Engineer: A tryptophan sits in one helix of the site, with arginines close by. The target is a bacterial Cro/CI family transcriptional regulator, and the binder is an antibody Fv.

Target: MEPLLRAVSLAGGQTALARRIGKTQSHVAQWLRRGRVGPTACIPIETALGGQVTRYELRPDVFGKPPPSSPPWPSEALR

Starting binder: VH: QVQLQQPGTELVNPGASLKMSCKTSGYNFTDSLIHWVKQTPGQGLEWIGAIIPYDDKTSYSQKFKGKATLTTDTSSSTAYMQLSSLTSEDSAVYYCAREDMDEKIYWGQGTSVTVSS VL: QIVLTQSPSSLAVSVGEKVTLSCKSSQSLSGGNYGDDDLAWYQQKSGRSPKLLLHWVDTRESGVPDRFTGSGSGTDFTLTISSVKAEDLAVYYCQQQDGLRLTFGGGTKLEIK

Predicted complex (target, then binder):
């Protein structure tokens, strides 16, 4: 589960990621154990990390492909 | 304690539309998503669709595309399902169910819909 | 689409007996790109909504008695009730999730004799 591991690394650990998205370390630990982040956490993680890990990477089965011709930064994060 | 409150019964005429509510409490509304499930006697449980309140992302079962429309109102922590062009085949119990961030699913008490024949 | 087939469709047992309920998936549920099997079990008593018993195959929900256990992987999953109580009279459903889509088995009706 590379995108979730990258998100944890970018945040500085499981507890740090949890704090940035308003959740507990237990939530993050559960996602890591299952190798899968819950669908409702994807956008908060993307937002907290400035688009460095996207909802499309975290759960492509839920969100599909990113919009065509996406800018280098997610334009949704700027709005 | 997490709760999903649904109206107990709805009686409707054929051809009408019905918008039913699922009022949630006991959790942050945007921390989860809402599924809708139909149950008829002897047919078990049929998934209708789901909505993510955070961005209004929806997904529908092919059978229910055009029949069901899912919406939310974040200010009231309420999810809605509208069923259109009702027939007797739409008579059923309709559940809303919340999926949390660990993909665990918790059910409302259901709305029993009767479409008069 | 994934199909979940539950067996038996019904059974009747005496209090204290052990029961094993089967749920078979038409496709492997072994996480694909994302990890462990996403299979849940629900208990539905007459006139009530389904109640979560187990999620992720074998993880009991809080408040669920330890006589309920889950096992399996891939395509074959079981719910075991080690010593049935009268209050266990219900229909039991398995459920899987693919993206946002939920799929339910047809249910197993457990009767107490």
């Amino acid at each position: 589960m590379e995108p979730l591991l990258r998100a944890v690394s970018l945040a500085g650990g499981q507890t740090a990621l949890a704090r940035r998205i308003g959740k507990t370390q237990s939530h993050v630990a559960q996602w890591l154990r299952r190798g899968r982040v819950g669908p409702t956490a994807c956008i908060p993680i993307e937002t907290a990390l400035g688009g460095q890990v996207t909802r499309y990477e975290l759960r492509p089965d839920v969100f599909g492909k990113p919009p065509p011709s996406s800018p280098p930064w997610p334009s949704e994060a700027l709005r | 304690q997490v709760q999903l409150q649904q109206p107990g019964t709805e009686l409707v005429n054929p051809g009408a539309s019905l918008k039913m509510s699922c009022k949630t409490s006991g959790y942050n509304f945007t921390d989860s998503l809402i599924h809708w499930v139909k149950q008829t006697p002897g047919q078990g449980l049929e998934w209708i669709g789901a909505i993510i309140p955070y961005d209004d992302k929806t997904s529908y079962s092919q059978k229910f595309k055009g029949k069901a429309t899912l919406t939310t109102d974040t200010s009231s922590s309420t999810a809605y399902m509208q069923l259109s062009s009702l027939t007797s085949e739409d008579s059923a119990v309709y559940y809303c169910a919340r999926e949390d961030m660990d993909e665990k699913i918790y059910w409302g008490q259901g709305t029993s819909v009767t479409v008069s024949s | 689409q994934i199909v979940l087939t539950q067996s038996p469709s019904s059974l009747a047992v005496s209090v204290g007996e052990k029961v094993t309920l089967s749920c078979k998936s038409s496709q492997s549920l072994s996480g694909g790109n994302y990890g462990d099997d996403d299979l849940a079990w629900y208990q539905q008593k007459s006139g009530r909504s389904p109640k979560l018993l187990l999620h992720w195959v074998d993880t009991r929900e809080s408040g669920v008695p330890d006589r309920f256990t889950g096992s399996g992987s891939g395509t074959d999953f079981t719910l075991t009730i080690s010593s049935v109580k009268a209050e266990d009279l219900a229909v039991y459903y398995c459920q899987q999730q693919d993206g946002l889509r939920l799929t339910f088995g047809g249910g197993t009706k457990l009767e107490i004799k």

Analyst: That tryptophan is W31. Binder residues carry HC or LC for heavy or light chain, numbered sequentially along each, and unlabelled residues are the target's. All structures and outcomes here are computed, not measured.

Engineer: Imagine the starting design with HC D55A/LC D36Y. How would its affinity compare?

Analyst: Predicted affinity is higher, and both substitutions carry forward. HC A55, in CDR-H2, gives up a salt bridge with R55 and only grazes I43 and F63. LC Y36, in CDR-L1, lies against R34, replacing a backbone hydrogen bond. Removing charge beside hydrophobic residues may help, as may a ring against arginine, but neither is isolated.

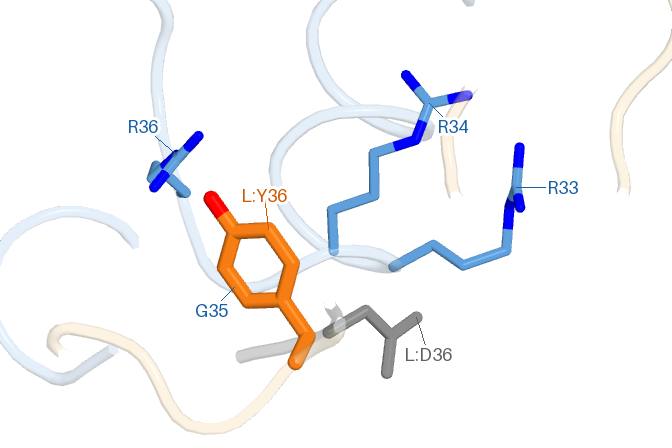
LC D36Y near target R34 and R36, with the old side chain gray, the new one orange and target residues blue. Only one of the repeated predictions is pictured each time, with dashes for its possible hydrogen bonds; the description keeps to bonds found in a majority of the models.

Engineer: Is HC E103D/LC Y36D expected to increase the affinity of the best design so far?

Analyst: No, a large decrease is expected. HC E103, in CDR-H3, forms salt bridges with R36 and R59, which the shorter aspartate loses. LC D36 still rests against R34, so I suspect the heavy-chain change more.

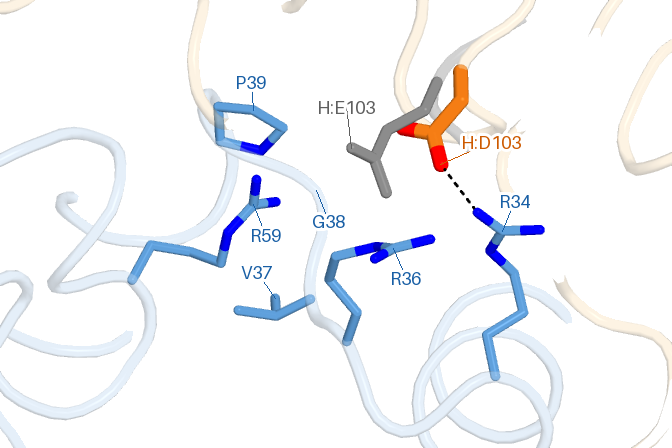
HC E103D near target R36, P39 and R59.

Engineer: Suppose HC D31Y/HC D102E were introduced. What would happen?

Analyst: Predicted binding weakens sharply. HC Y31, in CDR-H1, meets P44 but loses the aspartate's salt bridge with K23 and backbone hydrogen bond to T40. HC E102, in CDR-H3, stays as loosely engaged as its predecessor, just brushing H27. Either could be responsible.

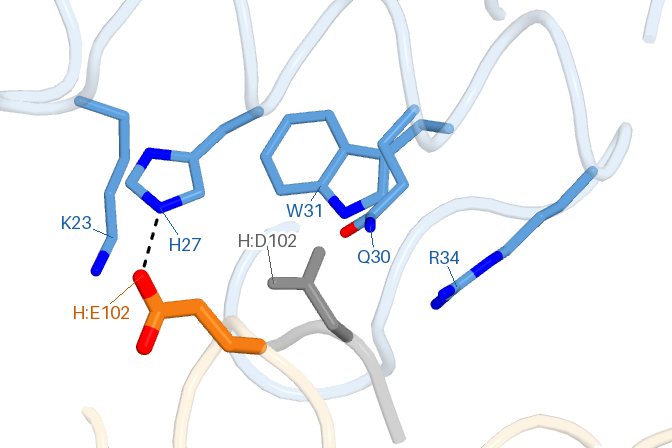
HC D102E near target H27, Q30, W31 and R34.

Engineer: Does HC E103D alone push affinity up or down?

Analyst: Down, in the prediction. Aspartate keeps the salt bridge with R36 but loses R59 and P39. Glutamate's extra methylene apparently lets it span the arginines.

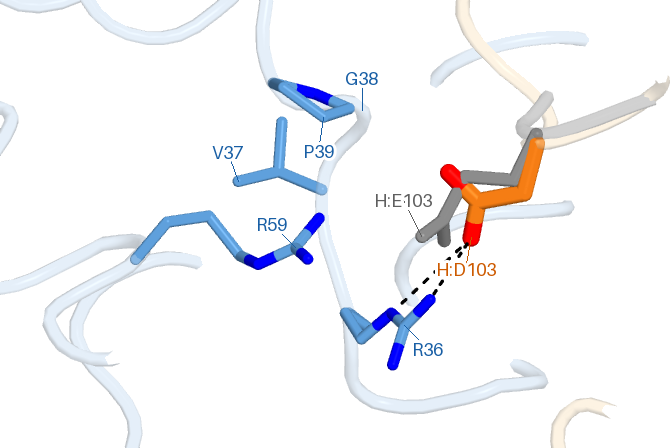
HC E103D near target R36, P39 and R59.

Engineer: Picture HC E103Y instead. How does that compare?

Analyst: Modelled affinity is much lower. Tyrosine hydrogen-bonds to the backbone of R36 and V37 and leans on R36 and G38, but forms no salt bridges. Neighbouring contacts with T40 and A41 also go. Length without negative charge seems insufficient.

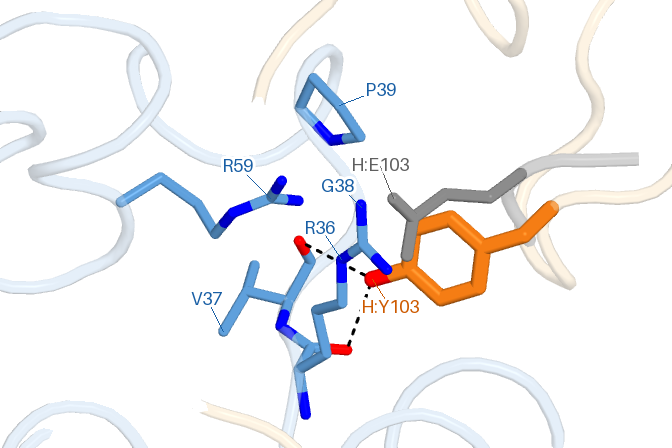
HC E103Y near target R36, V37, G38 and R59.

Engineer: Should LC G99Q raise affinity?

Analyst: No, a steep fall is expected. This CDR-L3 glycine makes a backbone hydrogen bond to D61, whereas glutamine merely presses against that residue. The loop may need glycine's small size or backbone freedom.

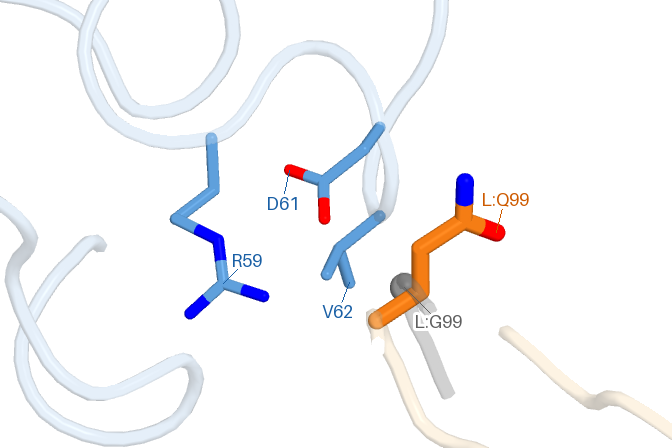
LC G99Q near target R59, D61 and V62.

Engineer: What if the next trial introduces HC K57L/HC E99Q?

Analyst: Binding is predicted to weaken. HC K57, in CDR-H2, hydrogen-bonds to the backbone of V62; leucine cannot, and touches F63 instead. HC Q99, in CDR-H3, loses a faint contact with P39 and removes a negative charge near a basic site. Their effects can't be separated.

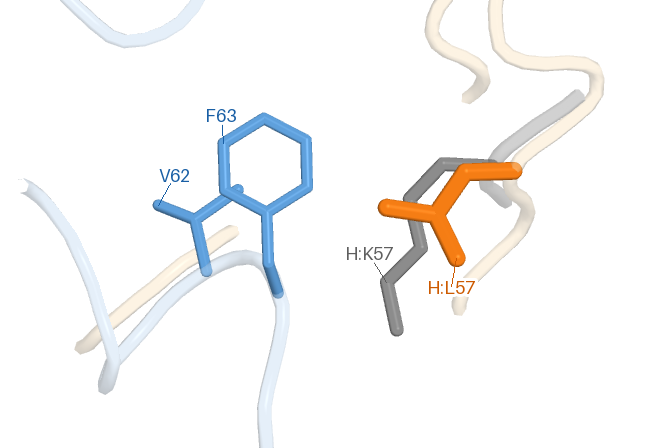
HC K57L near target V62 and F63.

Engineer: Which way does HC E99Y/LC Y36M move affinity?

Analyst: Far down, by the prediction. The complex has no reliable modelled arrangement, so contacts can't explain the result.

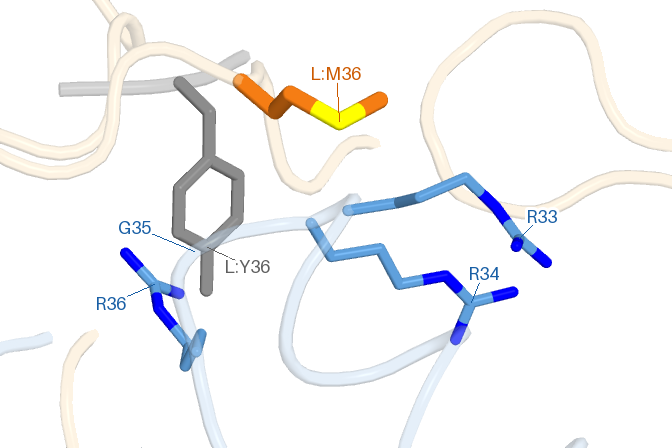
LC Y36M with target R33, R34, G35 and R36.

Engineer: Imagine a version differing only by HC D102G/LC Y36R. How would it fare?

Analyst: Its computed affinity is much lower. HC G102 gains a backbone hydrogen bond to R34, but neighbouring HC M101 loses its own to W31. LC R36 leaves R34 and hardly reaches R33. A looser CDR-H3 or repulsion between arginines could each contribute.

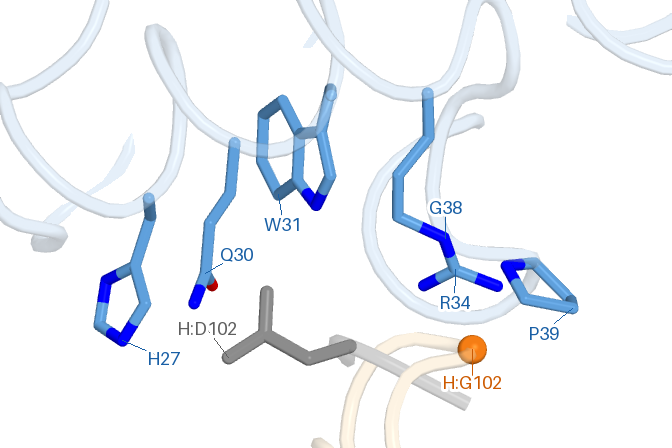
HC D102G near target H27, Q30, W31 and R34.

Engineer: Is an increase expected from HC M101L/LC Y36E?

Analyst: No, little change is expected, and neither is kept. HC L101 preserves methionine's contacts with K23 and W31, including the backbone hydrogen bond, while trading T40 and A41 for H27. LC E36 forms a salt bridge with R34. Both look like workable alternatives, though their effects could cancel.

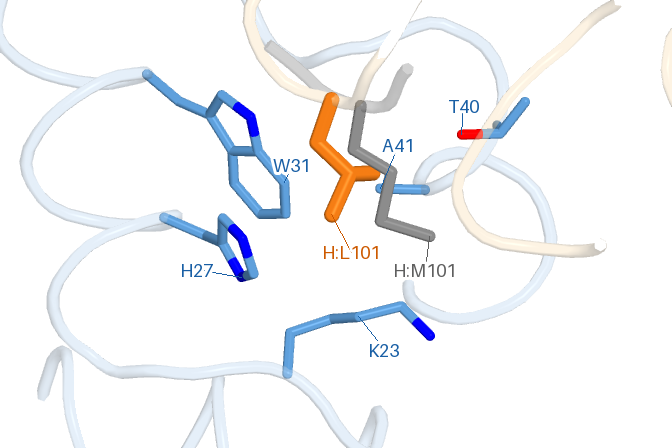
HC M101L near target K23, H27 and W31.

Engineer: Suppose we take HC M101S/LC L100F. What happens?

Analyst: Predicted binding drops greatly. HC S101 hydrogen-bonds with K23, W31, T40 and G38, but the hydrophobic packing is gone, and CDR-H1 loses its hold on T40. LC F100, in CDR-L3, contacts V62 as leucine did. Polar bonds probably replace that packing poorly, although the larger ring may also cost something.

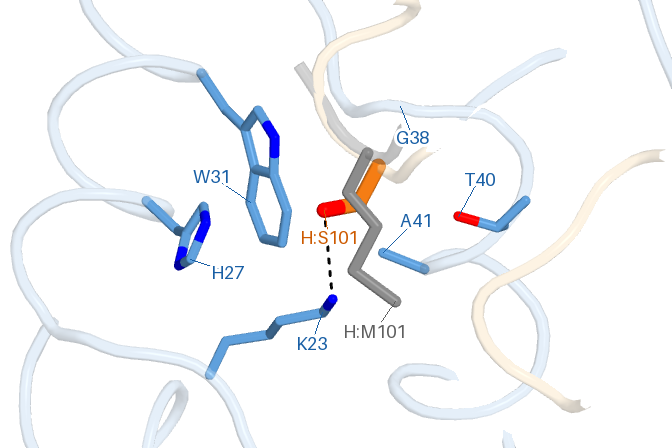
HC M101S near target K23, W31, G38 and T40.

Engineer: Up or down for LC Y36E by itself?

Analyst: Neither, it seems; predicted affinity is about the same, so tyrosine stays. Glutamate lies along R34, this time without a salt bridge. The ring appears dispensable, and the earlier leucine at HC 101 was probably near neutral too.

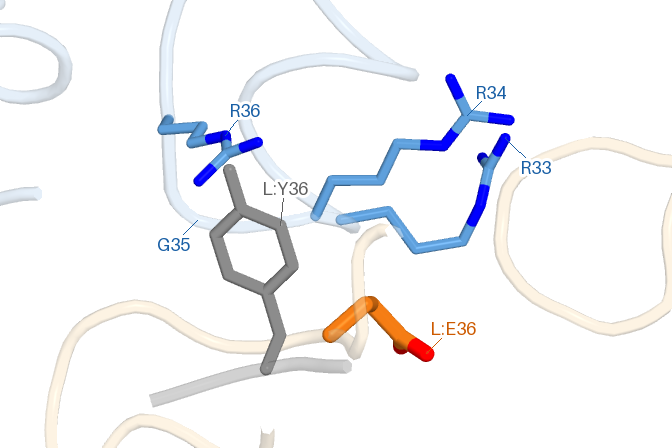
LC Y36E near target R33 and R34.

Engineer: Consider HC D102M. How would affinity compare?

Analyst: It is predicted to be higher, making this the best design so far. Aspartate only skimmed this helix, while methionine settles against H27, Q30 and W31, with a backbone hydrogen bond to R34. A flexible nonpolar side chain likely covers the tryptophan's surroundings better than a carboxylate.

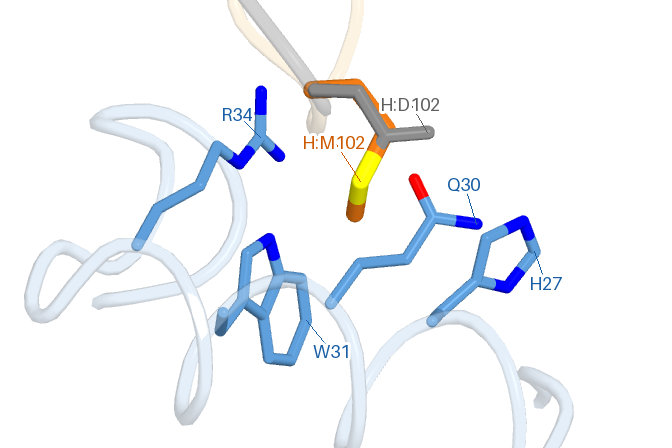
HC D102M near target H27, Q30, W31 and R34.

Engineer: Would HC D31N/HC Y54L be expected to increase affinity?

Analyst: Yes, an increase is expected, and both carry forward. HC N31 gives up the bonds to K23 and T40. HC L54, in CDR-H2, keeps I43 but releases P44, and HC A55 now nestles against F63. HC M102 loses its hydrogen bond to R34. A snugger CDR-H2 is plausible, but with so many losses the contacts don't clearly explain the gain. The K23 salt bridge is evidently not essential.

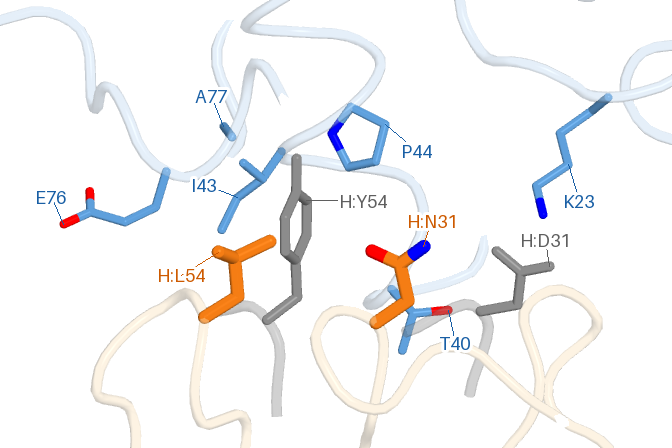
HC Y54L/HC D31N near target K23, T40, I43 and P44.

Engineer: What would HC E99Q/HC E103D do to that design?

Analyst: It would probably weaken binding a great deal. HC Q99 remains marginal at P39 and T40, while HC D103 loses the salt bridges with R36 and R59. Removing one acid and shortening another may compound the cost.

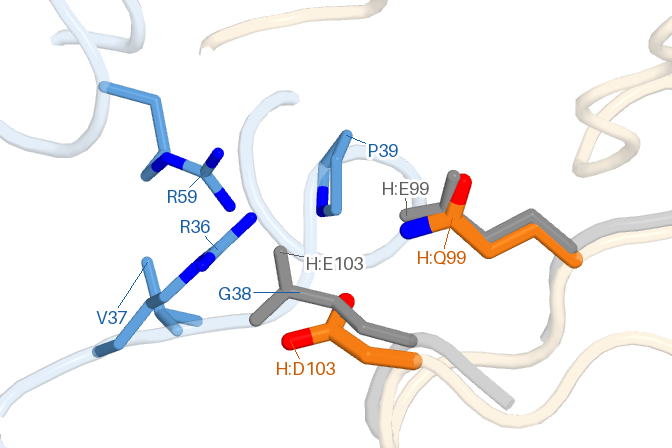
HC E103D/HC E99Q near target R36, P39 and R59.

Engineer: And which direction for HC E103D alone in this background?

Analyst: Down in the prediction, though less steeply. Aspartate holds R36 but misses R59, G38 and P39. The comparison suggests HC E99 matters despite its scant contact, perhaps through charge or loop support.

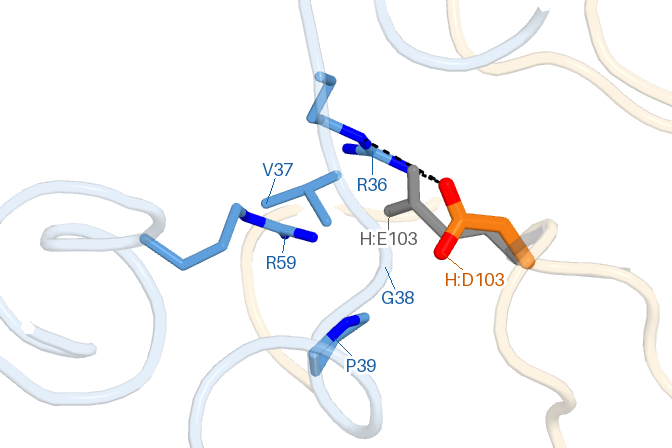
HC E103D near target R36, G38, P39 and R59.

Engineer: Imagine LC G99N. How would that compare?

Analyst: Predicted affinity is lower. Asparagine rests against D61, and HC I52 loses F63, although some contacts appear elsewhere. Glycine hardly touches the target in this background, so loop shape or space explains both substitutions here better than a lost hydrogen bond does.

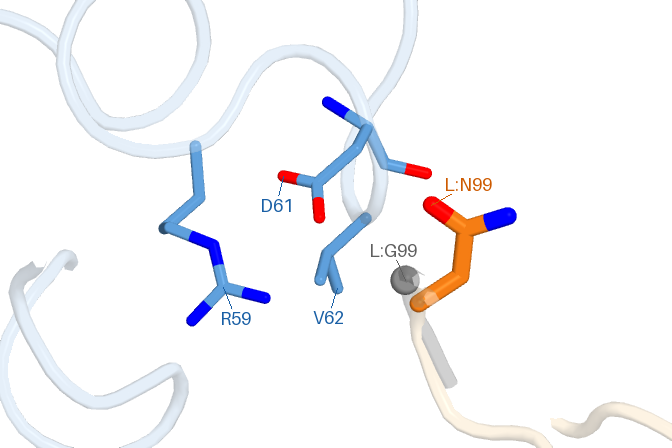
LC G99N near target R59, D61 and V62.

Engineer: Which design is best overall?

Analyst: The one carrying HC D31N/HC Y54L/HC D55A/HC D102M/LC D36Y. Its predicted binding is far better than the start's, with a confidently modelled interface.

Final binder: VH: QVQLQQPGTELVNPGASLKMSCKTSGYNFTNSLIHWVKQTPGQGLEWIGAIIPLADKTSYSQKFKGKATLTTDTSSSTAYMQLSSLTSEDSAVYYCAREDMMEKIYWGQGTSVTVSS VL: QIVLTQSPSSLAVSVGEKVTLSCKSSQSLSGGNYGYDDLAWYQQKSGRSPKLLLHWVDTRESGVPDRFTGSGSGTDFTLTISSVKAEDLAVYYCQQQDGLRLTFGGGTKLEIK

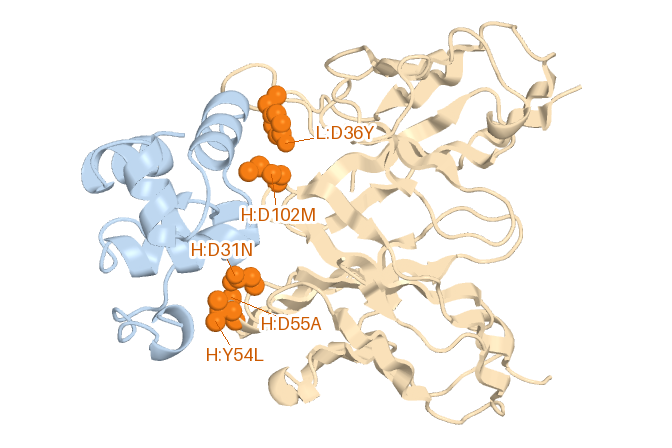
The final complex, with the target pale blue, the binder pale orange and side chains that differ from the start as orange spheres.

Engineer: So what does this target want from a binder?

Analyst: The predictions favor glutamate at HC 103, reaching R36 and R59, with LC D38 also pairing with R36. Around W31 they favor hydrophobic side chains: methionine or leucine at HC 101 and methionine at HC 102. Nonpolar HC L33, HC I52, HC L54, HC A55 and LC L100 cover P39, T40, I43, V62 and F63, though none was varied alone. LC W56 and LC Y36 flank R34, and glutamate serves about as well as that tyrosine.

The predictions argue against shortening or neutralizing HC E103 and against replacing LC G99 with a larger polar residue. Less certainly, since the evidence comes from paired substitutions, they disfavor changing HC E99, serine at HC 101 and arginine at LC 36.